# Design review: a minibinder against the RimO N-terminal domain

The target is the MTTase N-terminal domain of ribosomal protein uS12 methylthiotransferase RimO from Caldicellulosiruptor saccharolyticus.

Target sequence: VKVGFVSLGCNKNLVDSEIMMGACKEAGFEITPNAEDADVIVINTCGFINDAKQESIDTILEMAEYKNKKCKFLIVTGCLSQRYKDDILKELPEVDAILGVKEMLKLPNVIKKLYE

Starting binder sequence: GRRLRRALRGYRRVIMEMVLAGLIPTDAIRDLVRLVQRALRDGRIDAREARRLIRRSGRDVARILRGDHRELAREYRRALRELREAIREELAQ

Predicted structure:
């Protein structure tokens, strides 16, 4: 299972993504730099300002199109997903799971559960 | 298909802007999205239903925004116009 990461916004989101990648590698998942090769896509969103909110939504919609190809699961995490979790799940049914900022280390278990 | 896919993405982006502003999409808005998603999968569009959903969705958004969200209203009208034109192009094939 290959996991691809898209990190938006700031250096903190980059650090958080590296932590999640490490946890996924420890759990036996392979990391890919290319969304088109990923079985699971994880988007680490930003929502501090309006431009970042728009970029996050555009990215979610763009990555959701990969679910018509190789991508099986789309997971959203980060600040935007924390604040707007219910709205995202309701209006963007392509999103299979949302992780809050405090839940990022649970990512490997969430992926395992989605494959059940 | 490319123009229709692009128009749907733009439309859904504007709908999400409404949602993030605390506004609730109506059933007509959601049904229009589903109609276009279905068209992208199987190439079939019910023209009468598409016209009905476009009209109802436009009226719904005008009522919801009611002049309080002028910029969002302009973005919505633009996105809906693009979606309508992409649907027309798809039907002409």

All structures and binding outcomes here are computed predictions, with no experimental measurement behind them.

## Along binder helix 1

If R5K/L20M goes ahead, the starting design, which is the first template, is predicted to remain by far the better binder. In the template, binder Arg5 rests against target Glu65, and binder Leu20 against target Ile57 and Tyr84. Both changes look conservative, yet the mutant cannot be placed reliably on the target. The contacts do not explain the loss or show which change causes it.

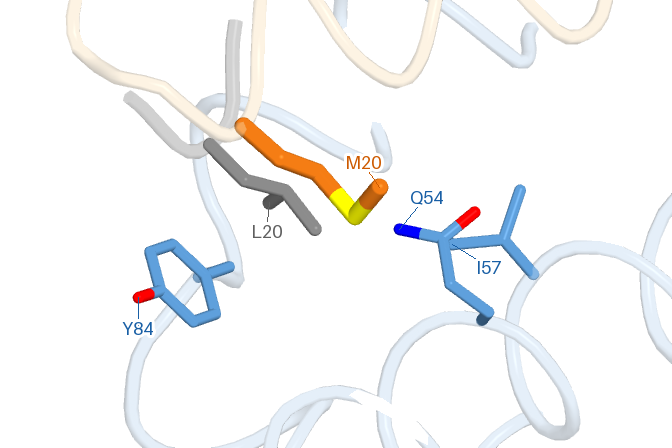
L20M overlaid on the template's pose, with the old side chain in gray, the new one in orange, and target Gln54, Ile57 and Tyr84 in blue. Throughout, dashed lines are the polar contacts of just the one model drawn; the discussion ignores those that don't recur across predictions.

Swap in R13Y and the design ends up a weaker predicted binder than the template. Binder Arg13 forms a salt bridge with target Asp58. Tyrosine still touches Asp58 and reaches target Ile57, but has no charge to pair with the carboxylate. One turn away, binder Arg9 also loses its contact with target Leu61 and its salt bridge to target Glu65. The added packing probably cannot repay the lost charge pairing.

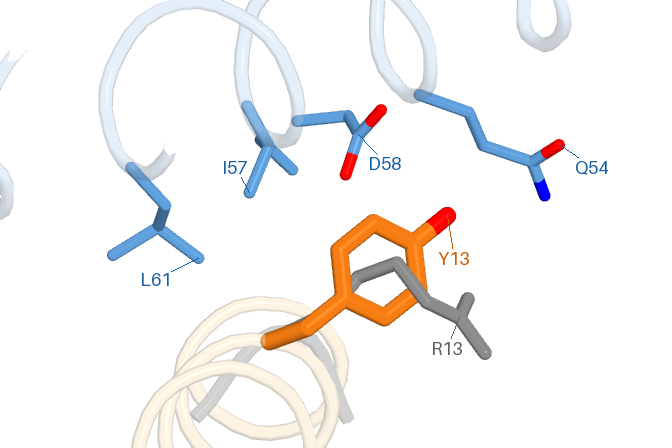
R13Y beside target Gln54, Ile57, Asp58 and Leu61.

For the R13Y/L20M mutant, the computed verdict is detrimental. Here binder Tyr13 hydrogen-bonds to target Gln54 and lies against it and Ile57, while binder Met20 adds target Lys53 to the leucine's partners. The salt bridge to target Asp58 is again missing, which suggests that it matters more than these new contacts. Neither change is kept.

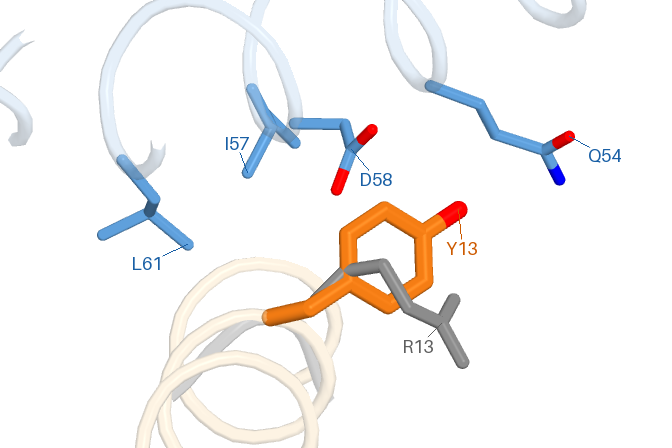
R13Y in the double mutant, with target Gln54, Ile57, Asp58 and Leu61.

The R9P mutant is assessed next, and its modelled binding is weaker than the template's. Binder Arg9 lies across target Leu61 and pairs with target Glu65, whereas proline hardly reaches either. Binder Arg5 also comes away from Glu65. Proline lacks the backbone amide hydrogen that a helix uses, so a disturbance of helix 1 may add to the cost of the shorter side chain.

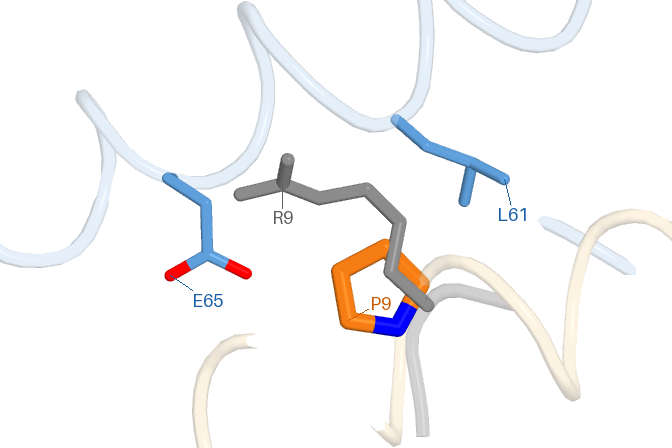
R9P opposite target Leu61 and Glu65.

## Binder helix 2 and the end of helix 1

The predicted interface of R30Q/I54T is likely far worse than the template's. Binder Arg30, in helix 2, forms a salt bridge with target Glu91 while sitting near the like charge of target Lys90. Binder Ile54, in helix 3, has no consistent contact with the target. The mutant yields no dependable complex. Glutamine would remove the attraction along with the repulsion, and threonine could unsettle the binder's own fold, but the two effects cannot be separated.

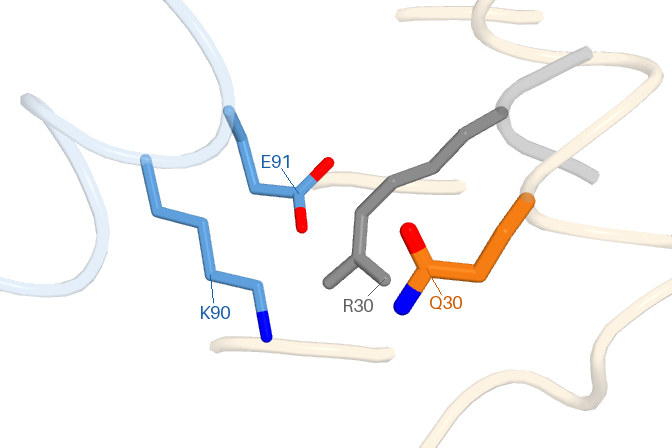
R30Q near target Lys90 and Glu91.

Applied to the template, E17N/L20F is predicted to be roughly neutral for binding. Binder Glu17 only grazes target Gln54, and asparagine makes a hydrogen bond to it. Binder Phe20 keeps the contacts with target Ile57 and Tyr84 and adds Lys53. The contacts do not show why these additions bring no net gain, and the template stays as it is.

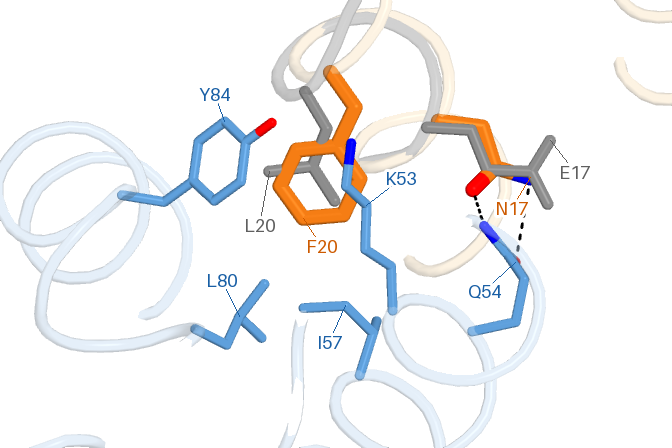
E17N/L20F with target Lys53, Gln54, Ile57, Leu80 and Tyr84.

If M16E is made, the template is expected to be much the stronger binder. Binder Met16, in helix 1, sits against target Ile57, Glu91 and Leu92, and with glutamate there no convincing bound arrangement emerges. The likely reason is that a carboxylate would have to shed water between two hydrophobic side chains while also approaching another acid.

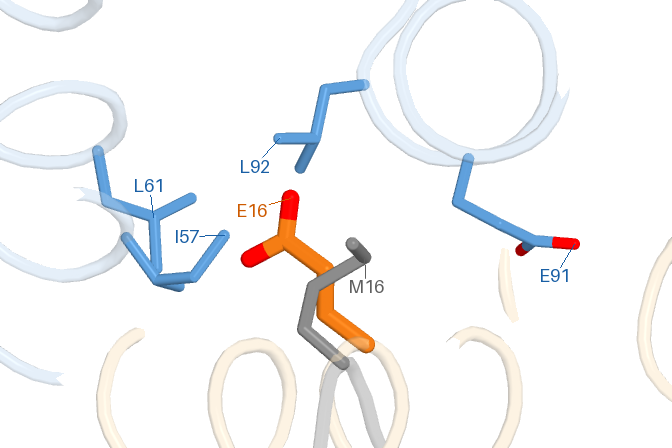
M16E overlaid on the template's pose, among target Ile57, Leu61, Glu91 and Leu92.

Swap in L20F alone and the result is a stronger predicted binder. Where binder Leu20 touches target Ile57 and Tyr84, the larger ring also reaches Lys53 and Leu80, probably filling this largely hydrophobic patch more completely. Binder Arg30 gains contact with target Lys90, and binder Val19 loses contact with target Glu91. Comparison with E17N/L20F suggests that binder Asn17 cancels the benefit despite its hydrogen bond. The L20F mutant becomes the template.

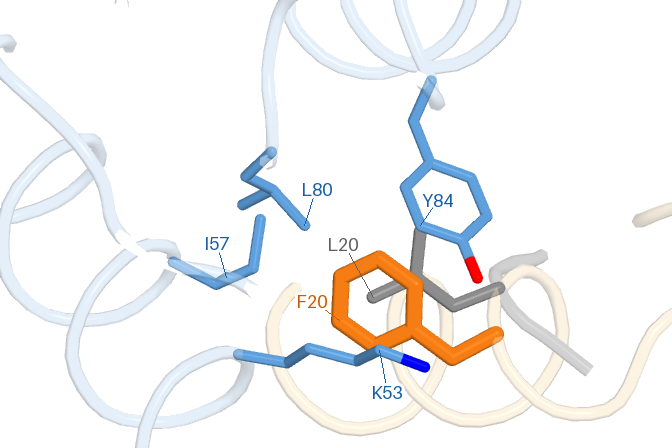
L20F among target Lys53, Ile57, Leu80 and Tyr84.

## The target from Asp87 to Glu94

For R12Q/Q37L, the computed verdict is beneficial. In the template, binder Arg12 touches target Leu61, hydrogen-bonds to the backbone of target Glu91 and forms a salt bridge with target Glu94. Glutamine keeps the first two interactions, trades the salt bridge for a hydrogen bond and also meets target Leu92. In helix 2, binder Leu37 replaces the hydrogen bond from Gln37 to target Glu94 with packing against Pro93 and Glu94 of that target loop.

Further contacts appear between binder Ile15, Val19 and Phe20 and target Glu91, Tyr84 and Gln54, respectively. A closer overall fit may outweigh the lost salt bridge, though neither change can be credited alone. Both enter the template.

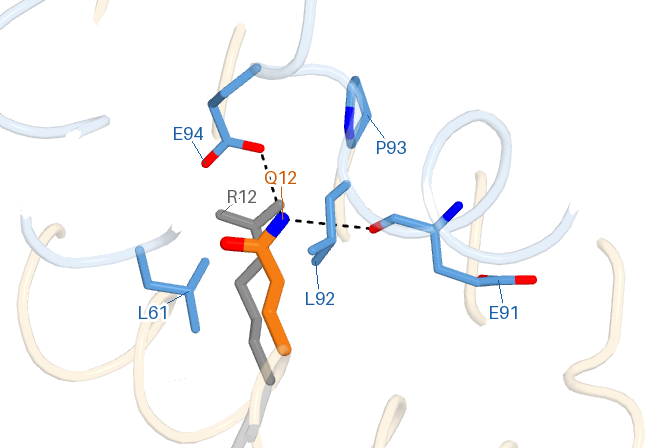
R12Q with target Leu61 and the stretch from Glu91 to Glu94.

Next comes E17A/I24E, whose modelled binding is stronger than the template's. Binder Ala17, like the glutamate before it, only brushes target Gln54. In the loop after helix 1, binder Ile24 has no lasting target contact, but Glu24 forms a salt bridge with target Lys90, although it also lies near the acidic target Asp87. Binder Arg9 exchanges its salt bridge to target Glu65 for contact with Glu62, and binder Phe20 leaves target Gln54. The new charge pair is a plausible source of the gain, but alanine's preference for helices may also help. Both changes are carried forward.

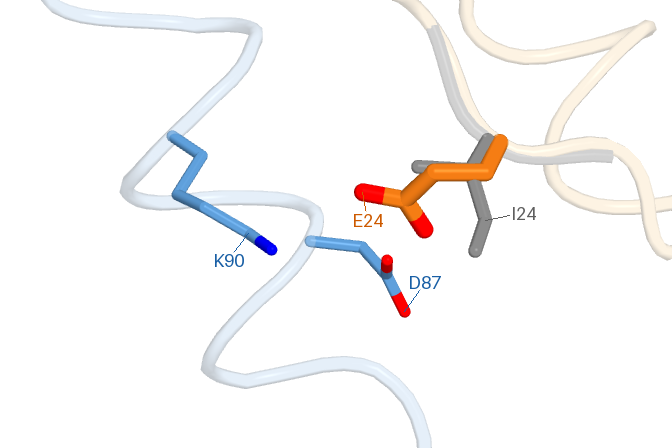
I24E near target Asp87 and Lys90.

## Binder position 20 and the face of helix 2

With F20W/R30L, the predicted interface is likely much poorer than the template's. Binder Phe20 nestles among target Lys53, Ile57, Leu80 and Tyr84, while binder Arg30 lies against target Lys90 and pairs with Glu91. The mutant has no trustworthy placement. Tryptophan may be too bulky for the patch, and leucine cannot make the salt bridge, so either change or both could be responsible.

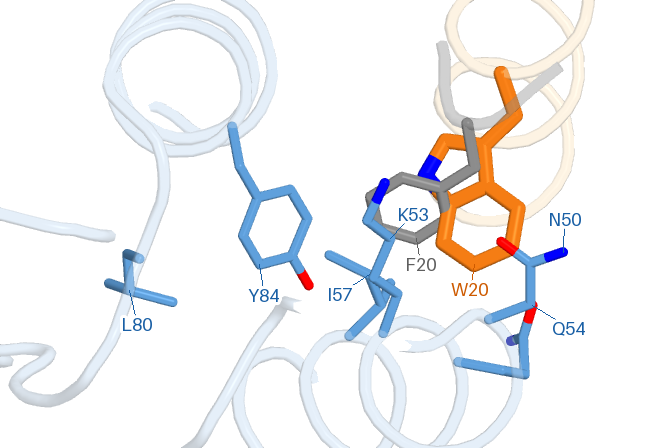
F20W with nearby target residues, including Lys53, Ile57, Leu80 and Tyr84.

On its own, F20Q is predicted to be highly detrimental to binding. Without the ring against target Lys53, Ile57, Leu80 and Tyr84, the binder finds no well-defined position. This single change isolates binder position 20: a smaller, polar amide presumably covers the nonpolar surface poorly and is costly to bury.

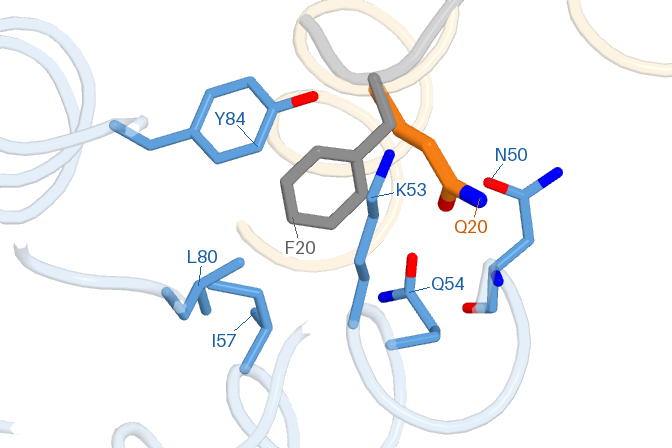
F20Q overlaid on the template's pose, with target residues including Lys53, Ile57, Leu80 and Tyr84.

If V33F goes ahead, the template is predicted to stay the better binder by a wide margin. Binder Val33, in helix 2, touches target Pro93, and phenylalanine adds target Glu91. Elsewhere, binder Arg9 leaves target Glu62 for salt bridges with Glu65 and Glu94, and binder Met16 reaches target Asp87. However, the binder's loop loses both the Glu24 salt bridge to target Lys90 and the Pro25 contact with target Glu91. The larger ring may shift the binder and pry this loop away, at a cost the new contacts do not cover.

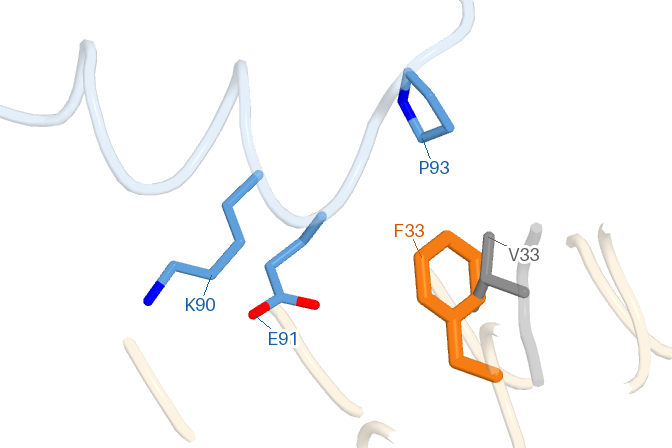
V33F beside target Lys90, Glu91 and Pro93.

Swap in F20R/R34E and the design ends up a far weaker predicted binder. The changes remove binder Phe20 from its patch and binder Arg34 from target Pro93, and no reliable complex is found. Arginine would bring a charge onto nonpolar surface near target Lys53. That reading agrees with F20Q, although R34E may contribute too.

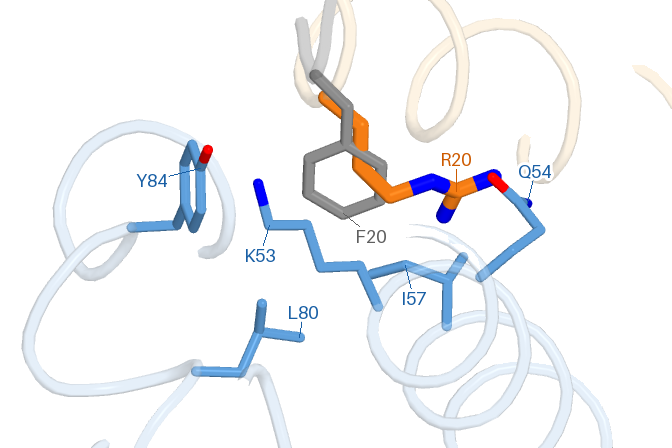
F20R overlaid on the template's pose, with target Lys53, Gln54, Ile57, Leu80 and Tyr84.

## Around target Glu91

For Q12R/L37N, the computed verdict is strongly detrimental. Binder Gln12 fits against target Leu61 and Leu92 and hydrogen-bonds to target Glu94 and the Glu91 backbone, while binder Leu37 covers target Pro93 and Glu94. The mutant's position on the target is uncertain. Earlier templates accommodate Arg12, so suspicion falls on the short, polar Asn37 or on the combination in this background, but neither change is tested alone.

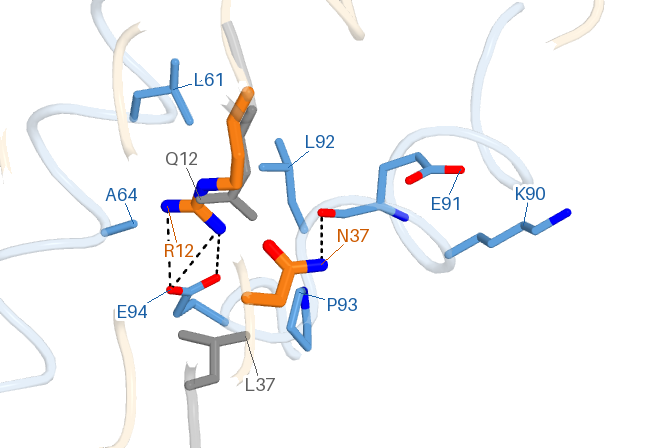
Q12R/L37N with target Leu61, Ala64 and the stretch from Lys90 to Glu94.

The A17H/P25Y mutant has modelled binding far weaker than the template's. Binder His17 scarcely meets target Gln54, much like alanine. Binder Tyr25 keeps the proline's contact with target Glu91 and adds a hydrogen bond, and binder Arg9 regains its salt bridge to target Glu65. Against that, binder Glu24 loses its salt bridge to target Lys90, and binder Arg30 moves away from Lys90 and stops packing against Glu91. Proline may hold the loop in a shape that supports these contacts, though an effect of histidine is not excluded. Neither change is kept.

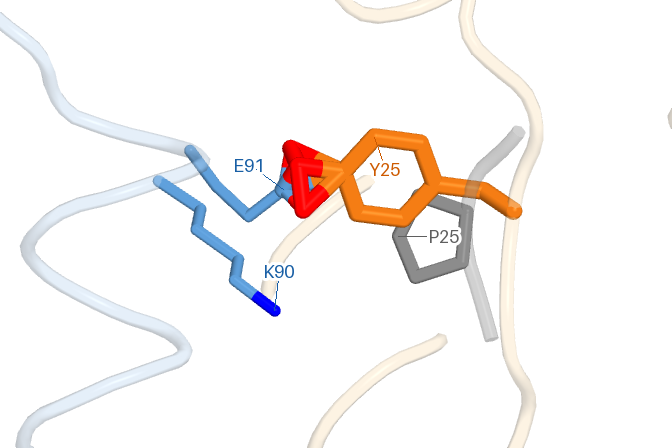
P25Y beside target Lys90 and Glu91.

## The whole interface

The best design is the last template, which carries R12Q/E17A/L20F/I24E/Q37L. It is predicted to bind far better than the starting design, and its interface is modelled with confidence.

Final binder sequence: GRRLRRALRGYQRVIMAMVFAGLEPTDAIRDLVRLVLRALRDGRIDAREARRLIRRSGRDVARILRGDHRELAREYRRALRELREAIREELAQ

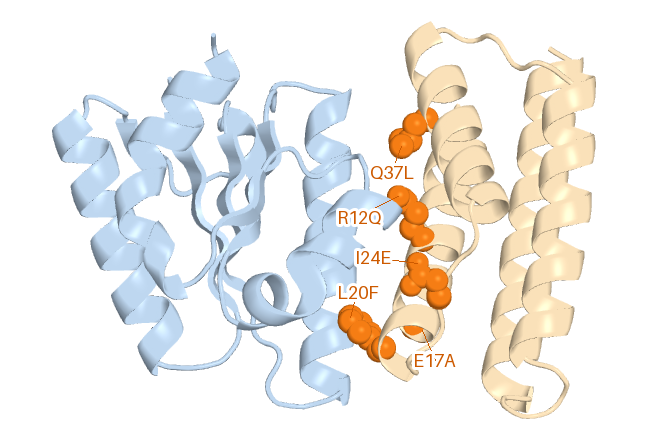
The final complex, with the target in pale blue, the binder in pale orange and the side chains changed by R12Q/E17A/L20F/I24E/Q37L as orange spheres.

The predictions favor a hydrophobic center on binder helix 1, with Met16 against target Ile57 and Leu92, and Phe20 among target Lys53, Ile57, Leu80 and Tyr84. Single changes support both choices. Beside this center, they favor arginine at binder position 13 to pair with target Asp58, and a long, helix-compatible side chain such as arginine at position 9, over target Leu61.

Along target Lys90 to Glu94, the favored binder has a hydrogen-bonding Gln12, an acidic Glu24, a rigid Pro25, a basic Arg30, a compact Val33 and a nonpolar Leu37. Apart from Val33, the evidence for these comes from paired changes, as it does for the small Ala17 at the edge of the interface, so their individual contributions are less certain.

The predictions argue against an acid at binder position 16, polar or charged residues at 20, proline at 9, tyrosine at 13 and a bulky ring at 33. Tryptophan at 20 is also suspect. Extra contacts alone do not ensure better predicted binding, especially when they cost the salt bridge to target Asp58 or Lys90.